Client: The target is a eukaryotic HIT domain-containing protein.

Target sequence: MADSEKEATEAPTIFDKIIKKEIPSTVVYEDDKVLAFRDIAPQAPTHILIIPKIKDGLSGLSKAEERHVEILGHLLYIAKLVAKQEGLGDGFRIVINDGNDAGQSVYHLHVHLLGGRQMNWPPG

Starting binder: GLPPIPQLPYEQRYLLVLFRQGKFSKPTLDFAREIVEDVKAQAEALKDEEVRSMAEQLEEYLAQQ

Predicted complex (target, then binder):
Amino acid sequence: MADSEKEATEAPTIFDKIIKKEIPSTVVYEDDKVLAFRDIAPQAPTHILIIPKIKDGLSGLSKAEERHVEILGHLLYIAKLVAKQEGLGDGFRIVINDGNDAGQSVYHLHVHLLGGRQMNWPPG
Amino acid sequence: GLPPIPQLPYEQRYLLVLFRQGKFSKPTLDFAREIVEDVKAQAEALKDEEVRSMAEQLEEYLAQQ
Repeated sequence: MADSEKEATEAPTIFDKIIKKEIPSTVVYEDDKVLAFRDIAPQAPTHILIIPKIKDGLSGLSKAEERHVEILGHLLYIAKLVAKQEGLGDGFRIVINDGNDAGQSVYHLHVHLLGGRQMNWPPG
Repeated sequence: GLPPIPQLPYEQRYLLVLFRQGKFSKPTLDFAREIVEDVKAQAEALKDEEVRSMAEQLEEYLAQQ
């Protein structure tokens, strides 16, 4: 294992502080399992992050196990629900970044919901 | 202008944006104190005067609290 403060650790991230309301955020959806809030530096007219409230080892998608299928499904369902609430009927994009090559810098699983403009292809 | 706070790790960028917007709370101050040295190190690594200036302003603000 690499010297991996980010990968192997259960250390708190900024998302833990946002969940606890210690760092301000603009919440757009919350239930007992999921929090959705606006990205503070948006890359699209709608840019929302959707996260599990309990990390459960989910530092990234590559850490998911079979027991996580339900929360992963719920995250995607909430993304669809929030997209409707945000008026993204003309389309939206979902992004999950995993690891350094994908640009992941917070090692707490999060789904980006992007919309409100034409999205570029290819993505990256 | 606000954004761009370039090429910083997300949590550093988040705090600097909150700082610019005047949206710091007491728990946010504690978190800012934890990472202000990391922000300064990134400013030096990037050779970015705007990030360095923001880090210095943040540090000065924190010292007044």

Consultant: All structures and outcomes discussed here are computed predictions, not laboratory measurements.

Client: The first round makes Y14L and F31Y in the binder. What happens?

Consultant: Tyr14, on the binder's first helix, rests against target Ile14, Ile18, Ile23 and Ile40 and hydrogen-bonds to the Pro24 backbone. Phe31, on its second helix, meets target Ile14, Lys17 and Ile23. The pair is predicted to destabilize the complex greatly. No reliable binding arrangement emerges. Leucine lacks tyrosine's reach and hydroxyl, though either substitution could be responsible.

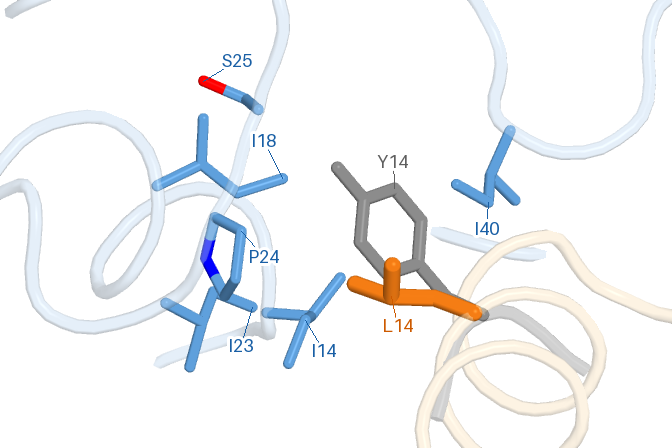
Y14L among target Ile14, Ile18, Ile23 and Ile40, with the old side chain gray, the new one orange and target residues blue. In every panel, a dashed line is a polar contact in that particular model; some don't hold up in repeat predictions, and the text doesn't count them.

Client: What about P9A with F31L?

Consultant: Binder Pro9, in the first helix, grazes target Ser105, while Phe31 covers target Ile14, Lys17 and Ile23. Predicted binding is much weaker, and the binder's placement is uncertain. Leucine may cover that patch less well than a flat ring.

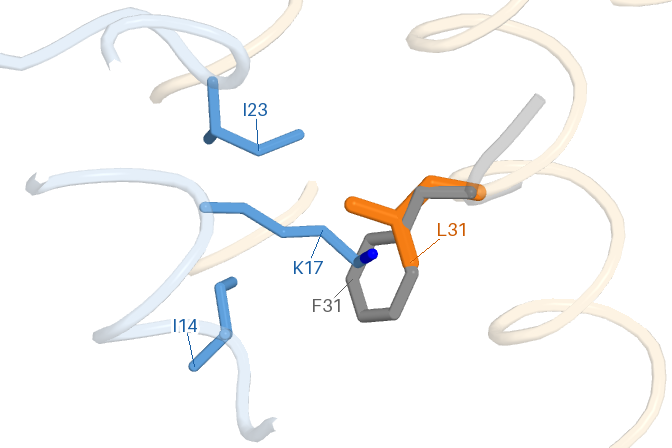
F31L near target Ile14, Lys17 and Ile23, with the variant overlaid on the earlier pose.

Client: And G1S with T28I?

Consultant: Gly1, at the binder's tip, has no lasting contact. Thr28, in its second helix, touches target Ile23 and hydrogen-bonds to the Glu22 backbone. This round is predicted to be helpful, and both substitutions enter the working design. Ser1 stays free, while Ile28 gives up threonine's contacts and leans on target Pro24, plausibly a good nonpolar match.

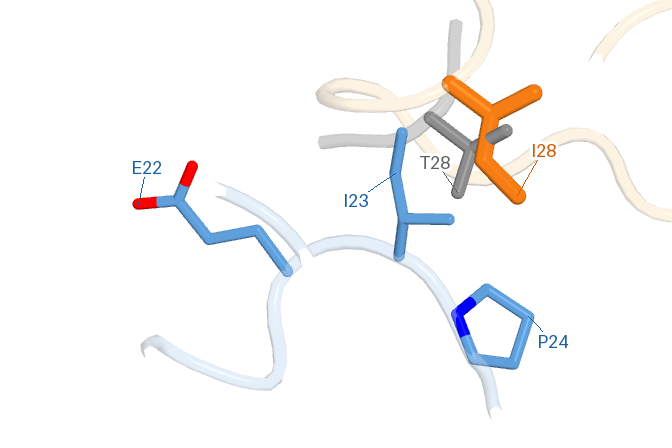
T28I beside target Glu22, Ile23 and Pro24.

Client: How do Q21I and F31M fare?

Consultant: Binder Gln21, in the first helix, only brushes target Ile40; Phe31 lies on target Ile14, Lys17 and Ile23. The variant is inferior by the score. With no dependable geometry, contacts cannot say which substitution is responsible.

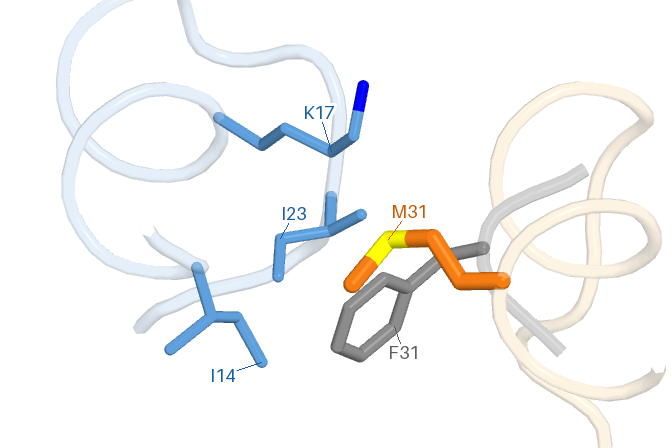
F31M beside target Ile14, Lys17 and Ile23.

Client: What comes of L18Y with F31T?

Consultant: Binder Leu18, in the first helix, contacts target Pro24 and Ile40, and Phe31 spans target Ile14, Lys17 and Ile23. The combination is predicted to be very harmful. No trustworthy pose results. Tyrosine might crowd its site, and small, polar threonine probably replaces a ring poorly.

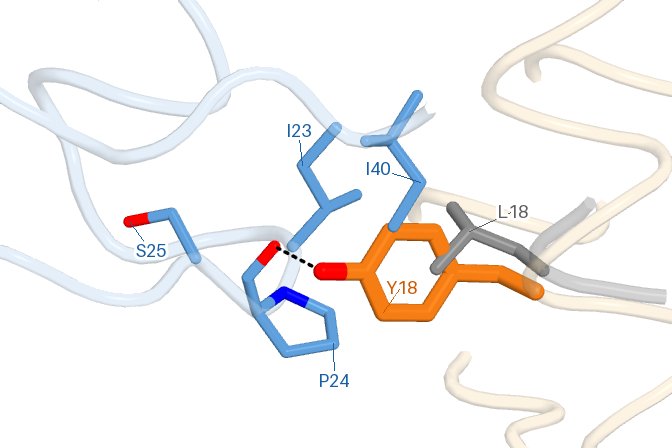
L18Y near target Ile23, Pro24 and Ile40.

Client: And Y10L with P27K?

Consultant: Binder Tyr10, in the first helix, touches target Phe15, Asp39, Leu49 and Val106, and its backbone bonds to Ser105. Binder Pro27, in the second, meets target Glu22. Predicted binding is weaker. Leu10 loses target Asp39 and Leu49, while Lys27 touches Glu22 without a salt bridge. The binder shifts, parting Ile28 from target Pro24 and Phe31 from target Ile23. Leucine may underfill tyrosine's site.

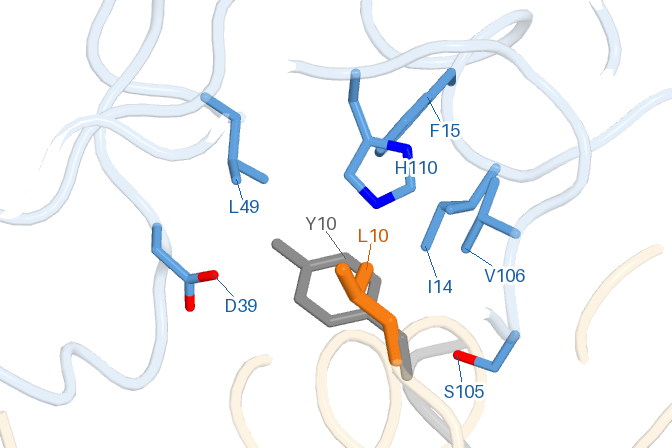
Y10L among target Phe15, Asp39, Leu49 and Val106.

Client: What do P9K and I28V do?

Consultant: Binder Pro9 skims target Ser105, and Ile28 rests on target Pro24. The pair is predicted to stabilize the complex greatly, and both join the working design. Lys9 has no steady partner, while Val28 meets target Ile23. Binder Pro6 and Gln7 gain target Ser105 and Thr13, although Tyr10 and Leu18 shed some contacts. Removing proline may let the first helix settle differently, or valine may fit better; this round cannot separate them.

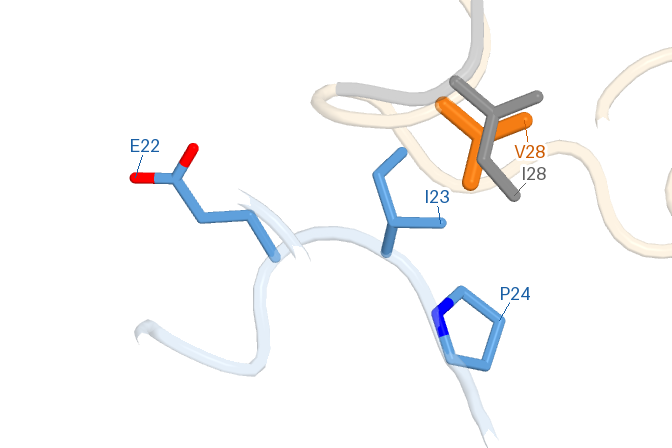
I28V beside target Glu22, Ile23 and Pro24.

Client: How about E11I with F31R?

Consultant: Binder Glu11, in the first helix, touches target Ile14 and hydrogen-bonds to its backbone. Phe31 still covers target Ile14, Lys17 and Ile23. The result is far inferior by the score. Ile11 keeps the touch but loses the bond. Arg31 forms a salt bridge with target Glu22 but leaves Ile14 and Lys17, suggesting that the charge pair cannot repay the combined losses.

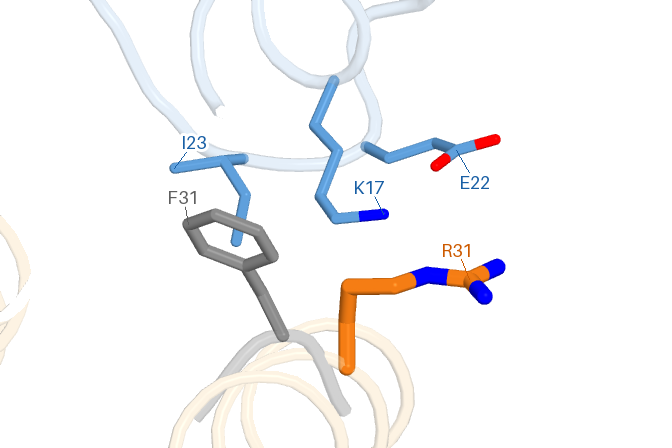
F31R near target Lys17, Glu22 and Ile23, with the old binder overlaid on the new pose.

Client: And Y10E with E34R?

Consultant: Binder Tyr10 now sits against target Ile14, Phe15 and Val106; Glu34, in the second helix, grazes target Lys17. Predicted binding is far weaker. The binder moves, and Glu10 hydrogen-bonds to target Ser105, Val106 and His110 but abandons Ile14 and Phe15. Arg34 brings positive charge near target Lys17. Lost nonpolar packing and repulsion may both contribute.

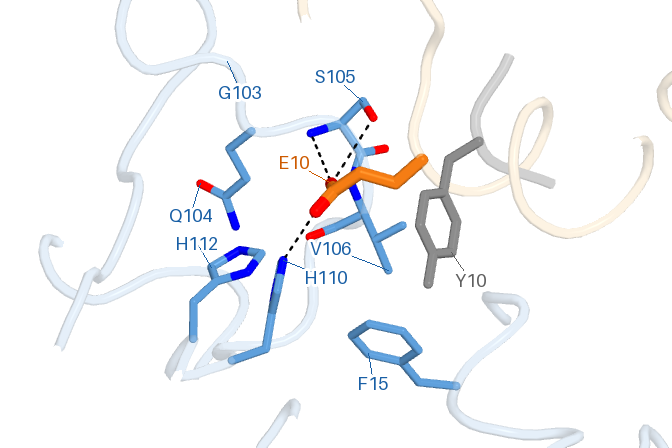
Y10E near target Phe15, Ser105, Val106 and His110.

Client: What follows from Y10W with F31G?

Consultant: Both original rings touch target Ile14, with Tyr10 also reaching target Phe15 and Val106, and Phe31 target Lys17 and Ile23. The round is predicted to be very harmful. Trp10 adds target Leu49 and Ser105, but Gly31 hardly reaches anything, and binder Pro27 and Val28 lose their contacts. Glycine probably loosens the second helix's hold, so tryptophan's own effect stays unknown.

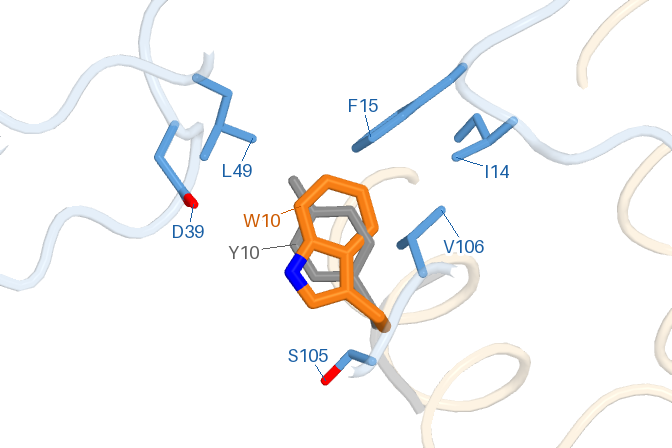
Y10W among target Ile14, Phe15, Leu49 and Val106.

Client: What about Y14G with F31D?

Consultant: Binder Tyr14 lies across the target's isoleucine cluster and bonds to its Pro24 backbone; Phe31 shares target Ile14 and Ile23. These substitutions are predicted to destabilize the complex severely. No credible placement remains, likely because glycine leaves a gap and aspartate puts charge against a nonpolar surface.

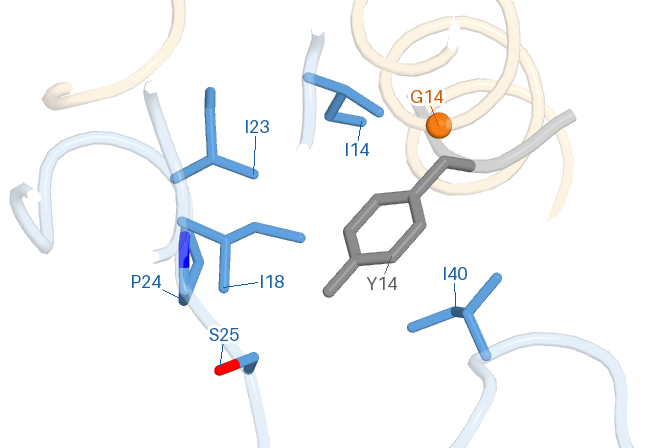
Y14G among target Ile14, Ile18, Ile23 and Ile40, with the variant overlaid on the earlier pose.

Client: And L18M with P27I?

Consultant: Binder Leu18 touches target Pro24, and Pro27 touches target Glu22. This variant is far inferior by the score. Both new residues keep those partners, and binder Lys23 gains target Pro24, so the contacts leave the drop unexplained.

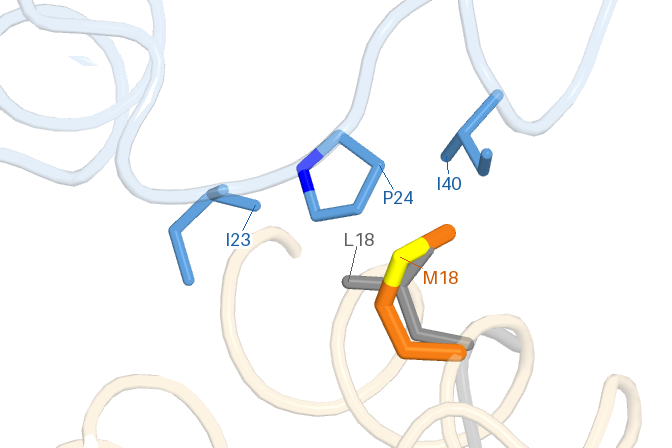
L18M near target Ile23, Pro24 and Ile40.

Client: How do Q7E and E11D turn out?

Consultant: Binder Gln7, early in the first helix, touches target Thr13 and shares a backbone hydrogen bond with Ser105. Binder Glu11 bonds to the target's Ile14 backbone. Predicted binding is much weaker. The pose changes, Glu7 disengages, and Asp11 touches target Ile14 without bonding. The new charge may be unwelcome, and aspartate may be too short.

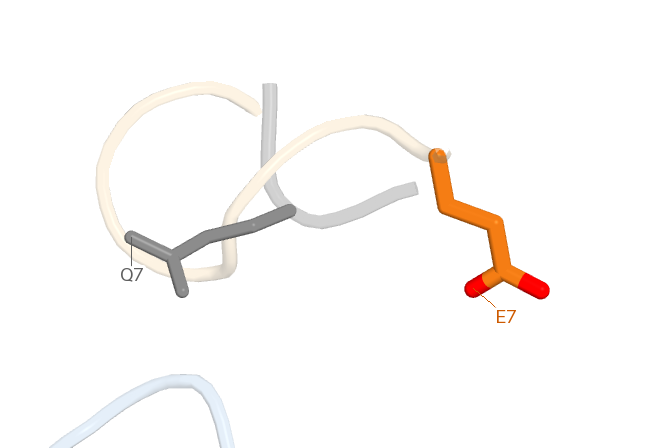
Q7E with the old binder overlaid on the new pose and no target residue near enough to draw.

Client: What if Q7E comes with A41N?

Consultant: Binder Gln7 engages target Thr13 and Ser105, whereas Ala41, in the binder's second helix, has no regular contact. The pair is predicted to be very harmful. Neither new residue holds the target, the binder shifts, and its Pro6 again leaves target Ser105. The repetition casts suspicion on Glu7, though neither round tests it alone.

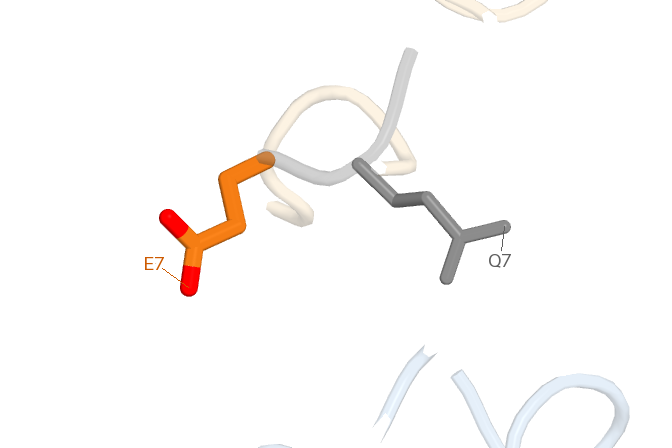
Q7E, with no target residue in drawing range and the old binder superimposed on the new pose.

Client: And Y10M with E11D?

Consultant: Binder Tyr10 contacts target Ile14, Phe15 and Val106, while Glu11 bonds to that same Ile14. The round is predicted to destabilize the complex greatly. Met10 retains only target Val106, and Asp11 scarcely reaches target Ile14. Both replacements seem too small to preserve the original fit.

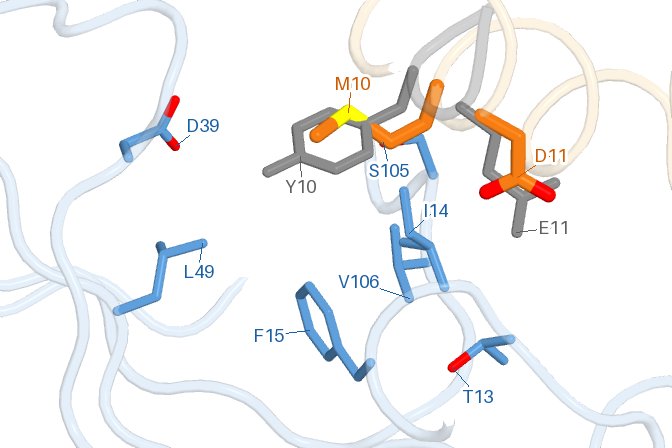
Y10M and E11D near target Ile14, Phe15 and Val106.

Client: What happens with P6L and Y14L?

Consultant: Binder Pro6, early in the first helix, rests on target Ser105, and Tyr14 spans the target's isoleucine cluster. Predicted binding is far weaker, with no reliable docking. Leucine at position 14 has now fared badly with different partners, suggesting that tyrosine's ring or hydroxyl matters.

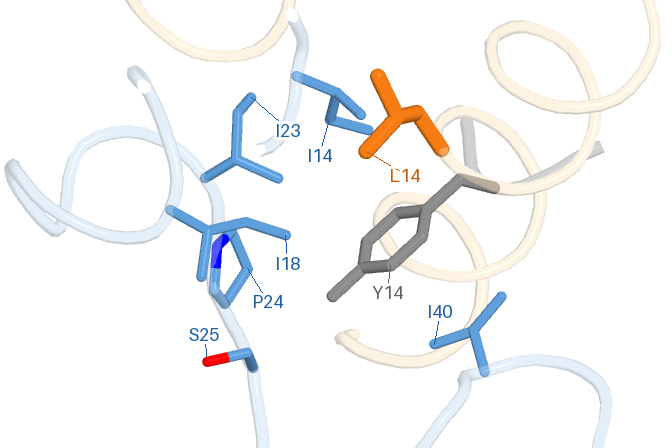
Y14L among target Ile14, Ile18, Ile23 and Ile40, with the variant superimposed on the earlier pose.

Client: And V28I with F31M?

Consultant: Binder Val28 touches target Ile23; Phe31 touches target Ile14, Lys17 and Ile23. The pair is predicted to be harmless, scoring about the same, and the working design stays unchanged. Ile28 reaches target Ile23 and Pro24, and Met31 keeps all the ring's partners. Flexible, nonpolar methionine can apparently serve here, so its earlier setback may reflect Q21I or the different surrounding sequence.

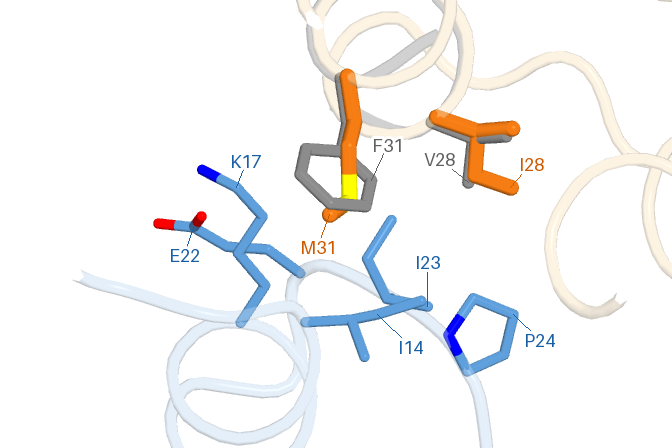
F31M and V28I near target Ile14, Lys17, Ile23 and Pro24.

Client: Which design is best overall?

Consultant: The working design from the P9K and I28V round. Relative to the start it carries G1S, P9K and T28V, is far superior by the score, and has a confidently predicted interface.

Final binder: SLPPIPQLKYEQRYLLVLFRQGKFSKPVLDFAREIVEDVKAQAEALKDEEVRSMAEQLEEYLAQQ

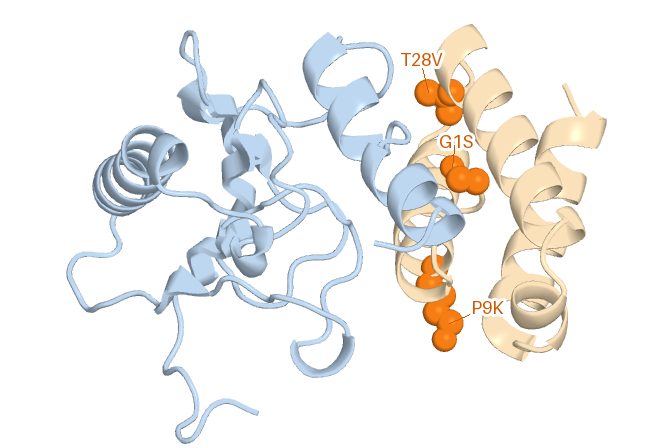
The final complex, with the target pale blue, the binder pale orange and side chains that differ from the start as orange spheres.

Client: What does this target want from a binder?

Consultant: The predictions favor large side chains covering its nonpolar surface. Binder Tyr10 covers target Ile14, Phe15 and Val106. Binder Tyr14 spans the isoleucine cluster and bonds to the target's Pro24 backbone. Position 31 suits phenylalanine, or methionine in some settings, and position 28 suits valine or isoleucine against target Ile23 and Pro24.

Around that core, they favor keeping binder Gln7 and Glu11, which bond to the target's backbone, along with Pro6, Leu18 and Pro27. Lys9 belongs to the best design despite lacking a steady contact.

They disfavor variants that shrink or charge the aromatic positions, put glutamate at 7 or shorten Glu11, even when new hydrogen bonds or a salt bridge appear. Because the substitutions come in pairs, each single-position preference remains an inference.